A phenylalanine on a short helix is the landmark of this site on a bacterial cold-shock protein. A histidine-bearing loop lies on one side of it, and a longer loop of mixed hydrophobic and charged residues on the other. The structures and outcomes described here are all computed, so every statement about binding is a prediction.

Target sequence: MPTGTVKWFDHAKGYGFIHPDDGSADLFAHFSSIVETTDARPLARDDHVQYEVGPGKKGPQANTISVIG

Starting binder, a 92-residue helical minibinder: SELEERLKQRKILLKIYKDLKDFIKKNGLKAAKSRIRNIIKELPKSMKGQREVLESILNSKDDDKAISIAKNMVEFLKIWISRLKEKIKALQ

Structure prediction before any mutation:
């Protein structure tokens, strides 16, 4: 299951980017794709996440995003 | 019980962001800053993400950006509340 670190998240736009742990290209992440968390917060810089990679309008994006640490 | 506690927490946050959005729309961000600072002060330290969102609202360059952040949090929390309710129902 892919994992990565949140590079940044813009709360006014509701999206940001994840830097994959495997060193592949950064992935677009929209807040509507966050599906499981132990708290009520959106993504924050340096959050460790797991996700699925899927197609997006601007290239691959992160789906089913869960904060793991 | 853990899921129910999360649901309670998210409903509280939803009300905070809805009220803040409406207050800023009516009165402007400048009028809301002390209210935002008080909310930040009362947050548990474990709520790093909520603090970052509230600080983003506080430091917004204009009312529209502040309103957009609050609006996005309302939408985000509504999605999570719906999902938590389904999870709780599935366990019953």
């Amino acid at each position: 299951m892919p994992t990565g670190t949140v590079k940044w998240f813009d709360h006014a736009k509701g999206y940001g980017f994840i830097h994959p742990d495997d060193g592949s290209a950064d992935l677009f992440a929209h807040f509507s794709s966050i599906v499981e968390t132990t708290d009520a917060r959106p993504l924050a810089r340096d959050d460790h996440v797991q996700y699925e990679v899927g197609p997006g309008k601007k290239g691959p994006q992160a789906n089913t995003i869960s904060v793991i640490g | 019980s853990e899921l129910e506690e999360r649901l309670k927490q998210r409903k509280i946050l939803l009300k905070i962001y809805k009220d803040l959005k409406d207050f800023i729309k009516k009165n402007g961000l400048k009028a809301a800053k002390s209210r935002i600072r008080n909310i930040i002060k009362e947050l548990p330290k474990s709520m790093k993400g909520q603090r970052e969102v509230l600080e983003s609202i506080l430091n917004s360059k204009d009312d529209d950006k502040a309103i957009s952040i609050a609006k996005n949090m309302v939408e985000f929390l509504k999605i999570w509340i719906s999902r938590l309710k389904e999870k709780i129902k599935a366990l019953q």

Residues numbered 11 to 44 below belong to the target. All others, including every mutated residue, belong to the binder.

Phe76, on binder helix 4, rests against the target's Phe31, Ile34, Arg41 and Pro42. What does p.Phe76Leu do?

Result: It outperforms the starting design in silico by a wide margin and becomes the current lead. Leucine keeps only Phe31, while binder Arg10 gains a salt bridge to Glu36 and a hydrogen bond to the Thr37 backbone. The smaller side chain may let the long loop settle against helix 1.

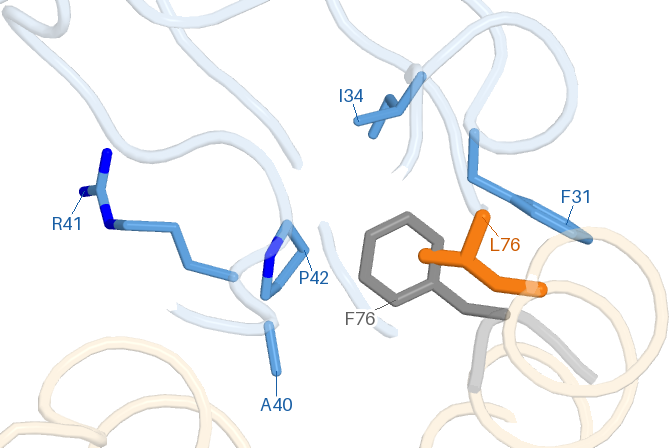
p.Phe76Leu beside target Phe31, Ile34 and Pro42, with the old side chain gray, the new one orange and target residues blue. Only one of the repeated predictions is pictured each time, with dashes for its possible hydrogen bonds; some don't hold up in repeat predictions, and the text doesn't count them.

Arg10 now touches target Glu36, Thr37 and Ala40, while Lys65 on helix 4 grazes Ala12. How does p.Arg10Lys/p.Lys65Glu compare?

Result: This candidate outperforms the current lead in silico and replaces it. Lys10 preserves arginine's contacts and adds packing against Glu36, and Glu65 still only grazes Ala12. Either mutation could be responsible.

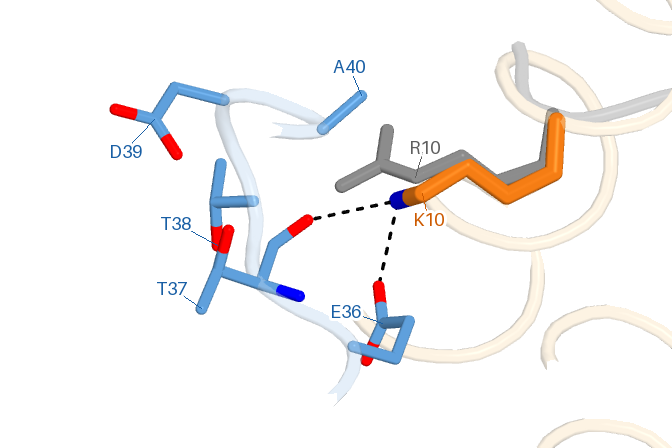
p.Arg10Lys near target Glu36, Thr37 and Ala40.

Arg6 on helix 1 pairs with target Glu36 and touches Thr38, Val53 on helix 3 meets His11, and Glu75 on helix 4 lies against Phe31. What follows from p.Arg6Tyr/p.Val53Ser/p.Glu75Trp?

Result: It underperforms badly in silico. Trp75 reaches His30 as well as Phe31, but Ser53 leaves His11, and neither Tyr6 nor Lys10 pairs with Glu36. Lost charge pairing is one plausible cause.

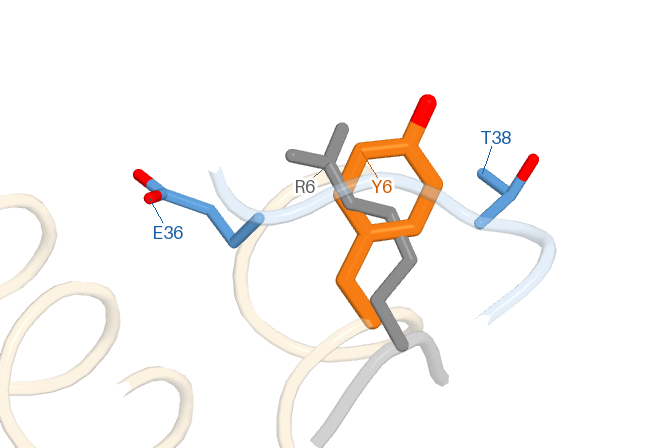
p.Arg6Tyr near target Glu36 and Thr38.

Trp80 on helix 4 hydrogen-bonds to the target's Ile34 backbone and covers Ile34, Val35, Glu36 and Ala40. How does p.Trp80Val fare?

Result: The candidate heavily underperforms in silico. Valine touches only Ala40, and Lys10 lets go of Glu36. A small side chain probably cannot support this stretch of loop.

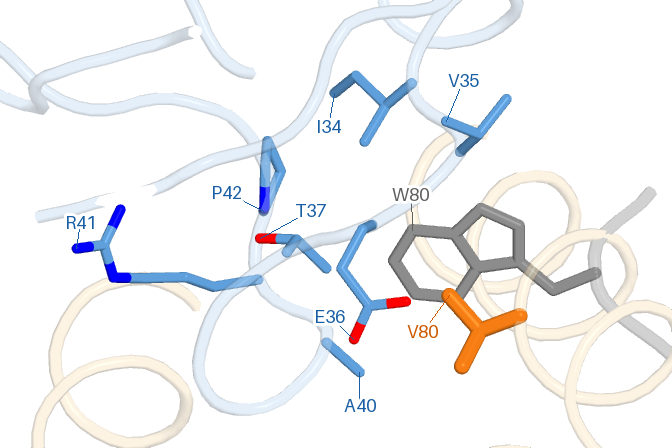
p.Trp80Val beside the target loop from Ile34 to Pro42.

Like Arg6, Leu84 on helix 4 contacts target Glu36. What happens with p.Arg6Pro/p.Leu84Pro?

Result: In silico, it underperforms by far. Neither proline keeps a stable contact, and since proline lacks a backbone NH, both helices may also be distorted.

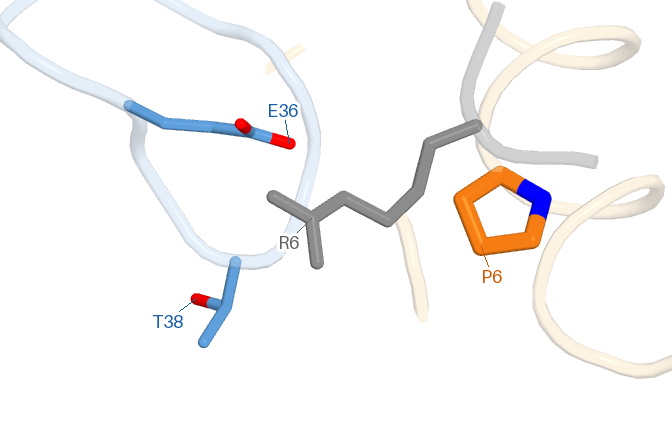
p.Arg6Pro near target Glu36 and Thr38.

Asn72 on helix 4 hydrogen-bonds to the backbone of target His11 and Ala12 and touches Phe31. With Arg6 at Glu36 and Val53 at His11, what comes of p.Arg6His/p.Val53Ile/p.Asn72Asp?

Result: It underperforms severely in silico. No reliable binding arrangement is predicted, so contacts cannot identify the cause.

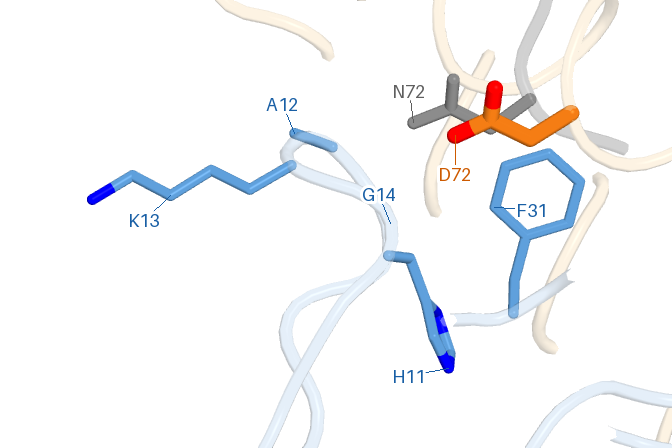
p.Asn72Asp near target His11, Ala12 and Phe31.

Arg6 and Lys10 both pair with target Glu36, and Glu75 touches Phe31. Where does p.Arg6Lys/p.Lys10Gln/p.Glu75Arg land?

Result: This combination underperforms greatly in silico. Lys6 keeps its salt bridge and Arg75 stays on Phe31, but Gln10 merely brushes Ala40. Losing the charge at position 10 may contribute.

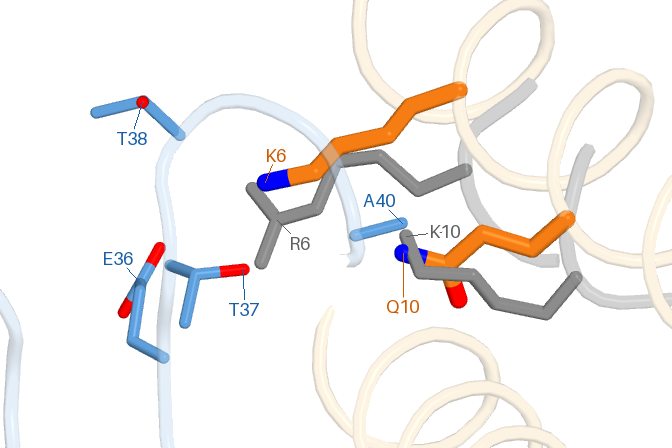
p.Lys10Gln and p.Arg6Lys near target Glu36, Thr37 and Thr38.

Ile69 on helix 4 sits against target His11 and Ala12. What is the effect of p.Ile69Leu?

Result: The mutation underperforms sharply in silico. Leucine keeps His11 but loses Ala12, and binder Lys10 and Gln50 stop packing against Ala40. Moving the side chain's branch point seems to shift the wider fit.

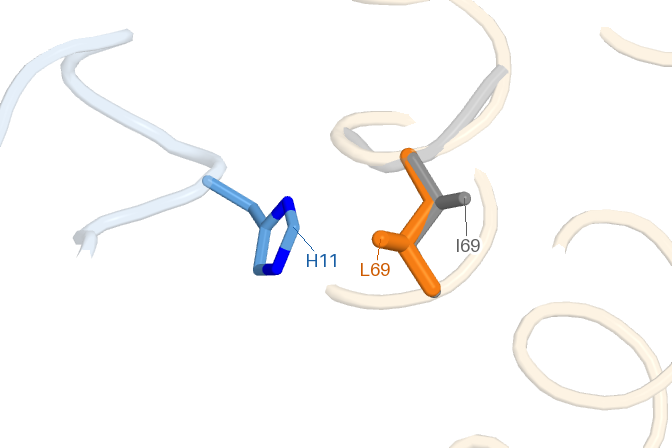
p.Ile69Leu near target His11, with the old binder laid onto the new pose.

Ser68 on helix 4 touches target Ala12, Arg6 engages Glu36 and Thr38, and Glu75 meets Phe31. How about p.Arg6Tyr/p.Ser68Phe/p.Glu75Met?

Result: It underperforms in silico by a large margin. Phe68 and Met75 keep their partners, while Tyr6 moves to Thr37. Positions 6 and 10 lose their salt bridges to Glu36, and a new one from binder Arg83 apparently does not compensate.

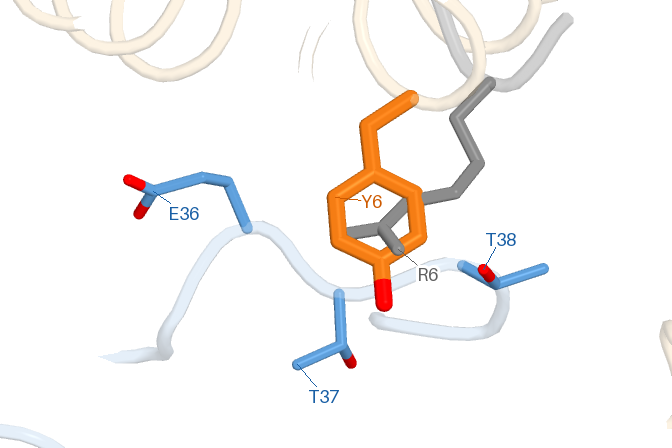
p.Arg6Tyr near target Glu36, Thr37 and Thr38.

Ile69 contacts the target's histidine loop, and Trp80 its long loop. What does p.Ile69Val/p.Trp80Phe bring?

Result: The pair underperforms in silico. Both residues keep their packing partners, but phenylalanine lacks tryptophan's ring NH and loses the hydrogen bond to Ile34, a likely though untested explanation.

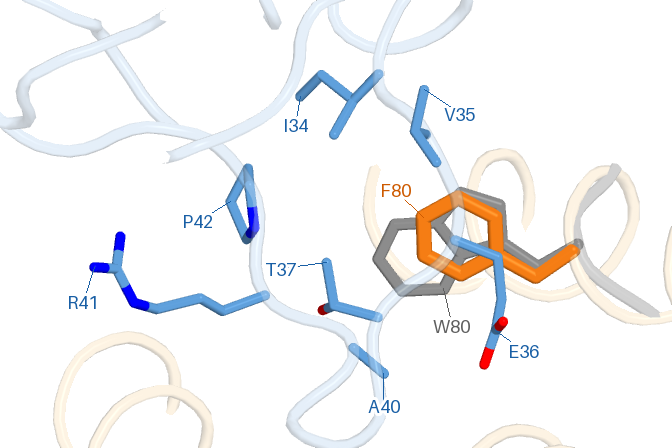
p.Trp80Phe beside target Ile34, Val35, Glu36 and Ala40.

Lys10 pairs with target Glu36, Asn72 bonds to His11 and Ala12, and Ile79 on helix 4 touches Ser32. How does p.Lys10Arg/p.Asn72Asp/p.Ile79Thr do?

Result: It underperforms drastically in silico. Arg10 misses Glu36, Thr79 loses Ser32, and Asp72 retains only Phe31. Aspartate cannot donate hydrogen bonds as asparagine's amide does, which may explain part of the decline.

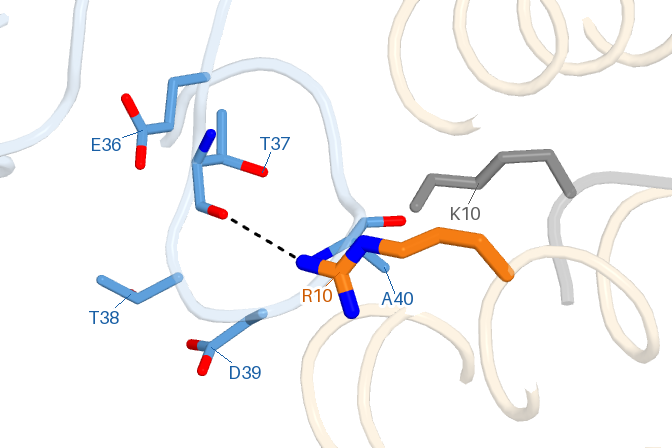
p.Lys10Arg near target Glu36, Thr37 and Ala40.

Arg6 contacts target Glu36 and Thr38. What does p.Arg6Leu do by itself?

Result: In silico, it strongly underperforms. Leucine touches only Thr37, and Lys10 also loses Glu36. This single mutation suggests that Arg6 helps position the glutamate for both partners.

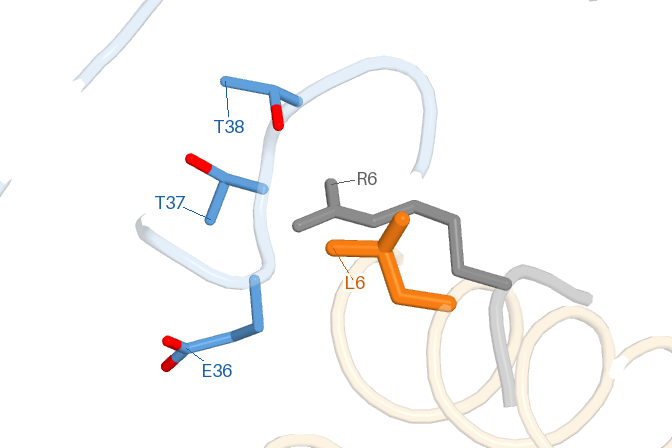
p.Arg6Leu near target Glu36, Thr37 and Thr38.

Leu76 lies against target Phe31. What changes with p.Leu76Arg?

Result: The candidate underperforms steeply in silico. Arginine still touches Phe31, so the contacts offer no explanation. Placing a positive charge among hydrophobic residues, close to target Arg41, may be costly.

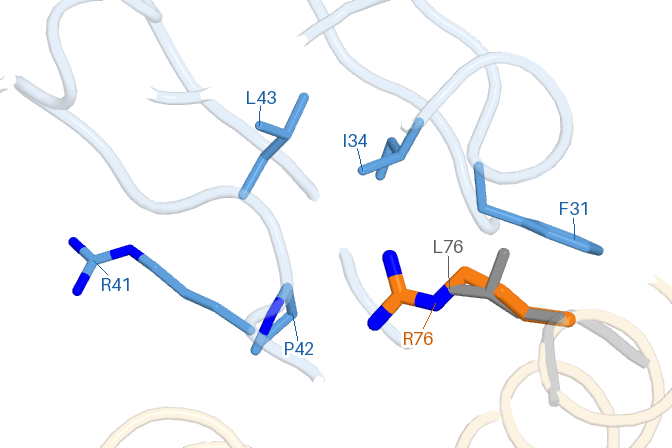
p.Leu76Arg among target Phe31, Ile34, Arg41 and Pro42.

Arg83 on helix 4 skims target Ser32 and Ile34, Lys10 pairs with Glu36, and Ile69 meets His11 and Ala12. What comes of p.Lys10Arg/p.Ile69Val/p.Arg83Glu?

Result: It roughly matches the current lead in silico and is not carried forward. Arg10 keeps the salt bridge, Val69 keeps both partners, and Glu83 hydrogen-bonds to the Glu36 backbone. The mutations appear tolerated, although their effects could cancel.

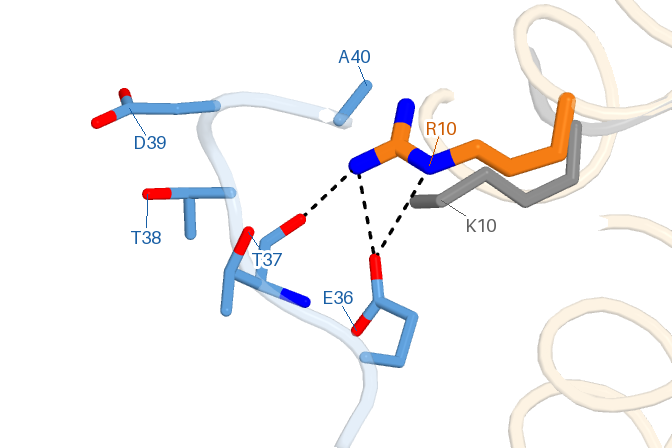
p.Lys10Arg beside target Glu36, Thr37 and Ala40.

Lys10 contacts target Glu36, Thr37 and Ala40. How does p.Lys10Tyr compare?

Result: It underperforms dramatically in silico. Tyrosine reaches the same residues but cannot form a salt bridge, and Arg6 and Leu84 also lose their hold on Glu36. Packing alone seems insufficient here.

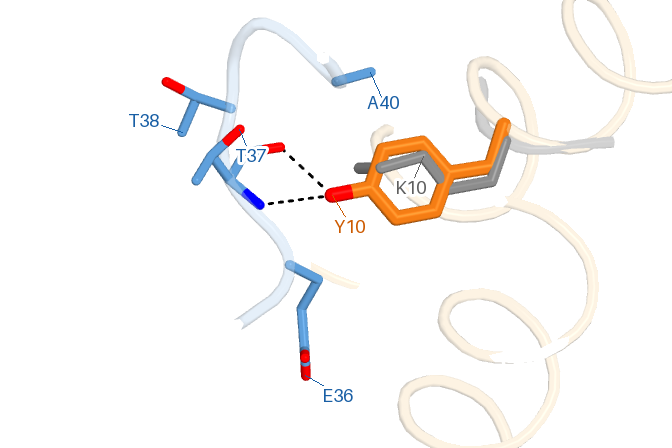
p.Lys10Tyr near target Glu36, Thr37 and Ala40.

Glu75 rests on target Phe31. What does reversing its charge with p.Glu75Lys do?

Result: This candidate underperforms in silico. Lysine also rests on Phe31, leaving no contact change to account for it. The target's nearby basic residues may suit an acidic neighbor better.

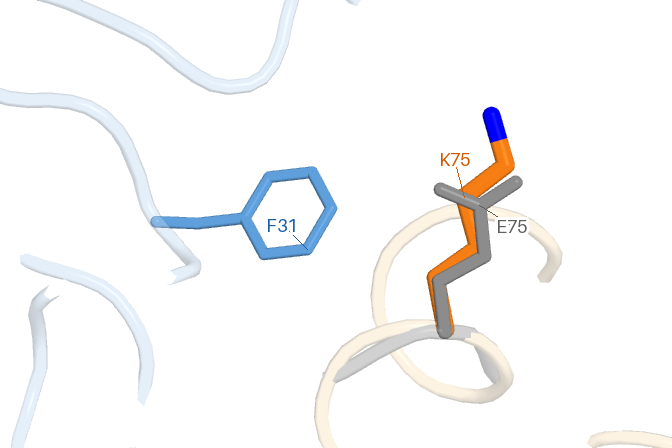
p.Glu75Lys beside target Phe31.

Glu5 on helix 1 has no stable target contact, Glu52 on helix 3 grazes Ala44, and Ile69 touches His11 and Ala12. How does p.Glu5Arg/p.Glu52Ser/p.Ile69Val fare?

Result: It outperforms the current lead in silico and takes its place. Arg5 makes no lasting contact, Ser52 brushes His11, and Val69 keeps both partners. Binder Ser56 and Glu65 now pack against His11 and Ala12 respectively, though Lys10 loses its bond to Thr37. A snugger fit at the histidine loop is possible, but no mutation can be credited alone.

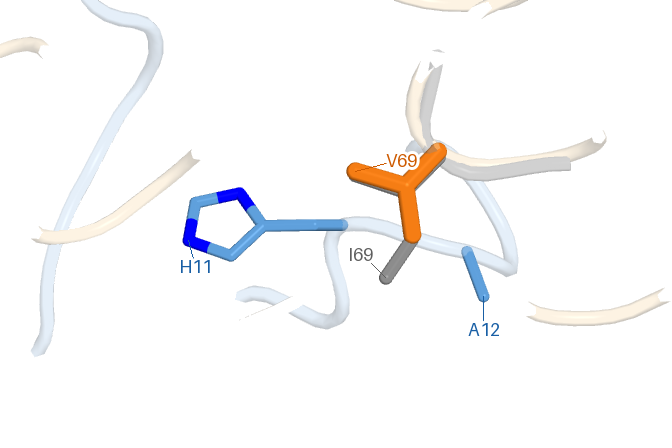
p.Ile69Val beside target His11 and Ala12.

This candidate is the best overall. It carries p.Glu5Arg/p.Arg10Lys/p.Glu52Ser/p.Lys65Glu/p.Ile69Val/p.Phe76Leu, has a confidently predicted interface, and far outperforms the starting design in silico.

Final binder: SELERRLKQKKILLKIYKDLKDFIKKNGLKAAKSRIRNIIKELPKSMKGQRSVLESILNSKDDDEAISVAKNMVELLKIWISRLKEKIKALQ

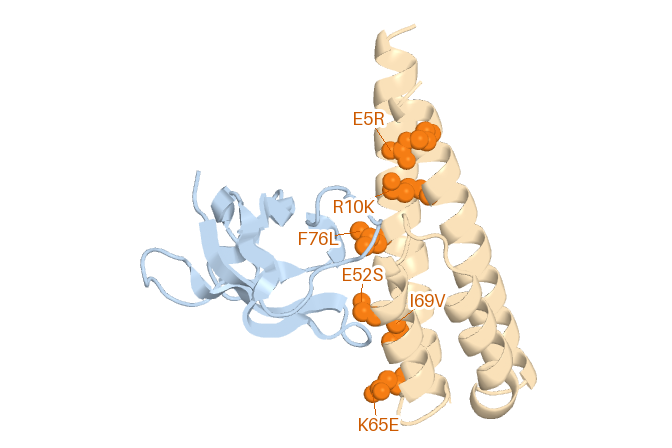
The final complex, with the target pale blue, the binder pale orange and side chains that differ from the start as orange spheres.

Against this target, the predictions favor positive side chains at binder positions 6 and 10, here arginine and lysine, both paired with target Glu36. Along helix 4, they favor tryptophan at 80 to cover the long loop and bond to its backbone, leucine at 76 against Phe31, and glutamate over lysine at 75. At His11 and Ala12, they favor valine or isoleucine at 69 and, on less direct evidence, asparagine at 72. They argue against uncharged residues at 6 or 10, phenylalanine or arginine at 76, a small residue at 80, leucine at 69 and, probably, proline within the contacting helices.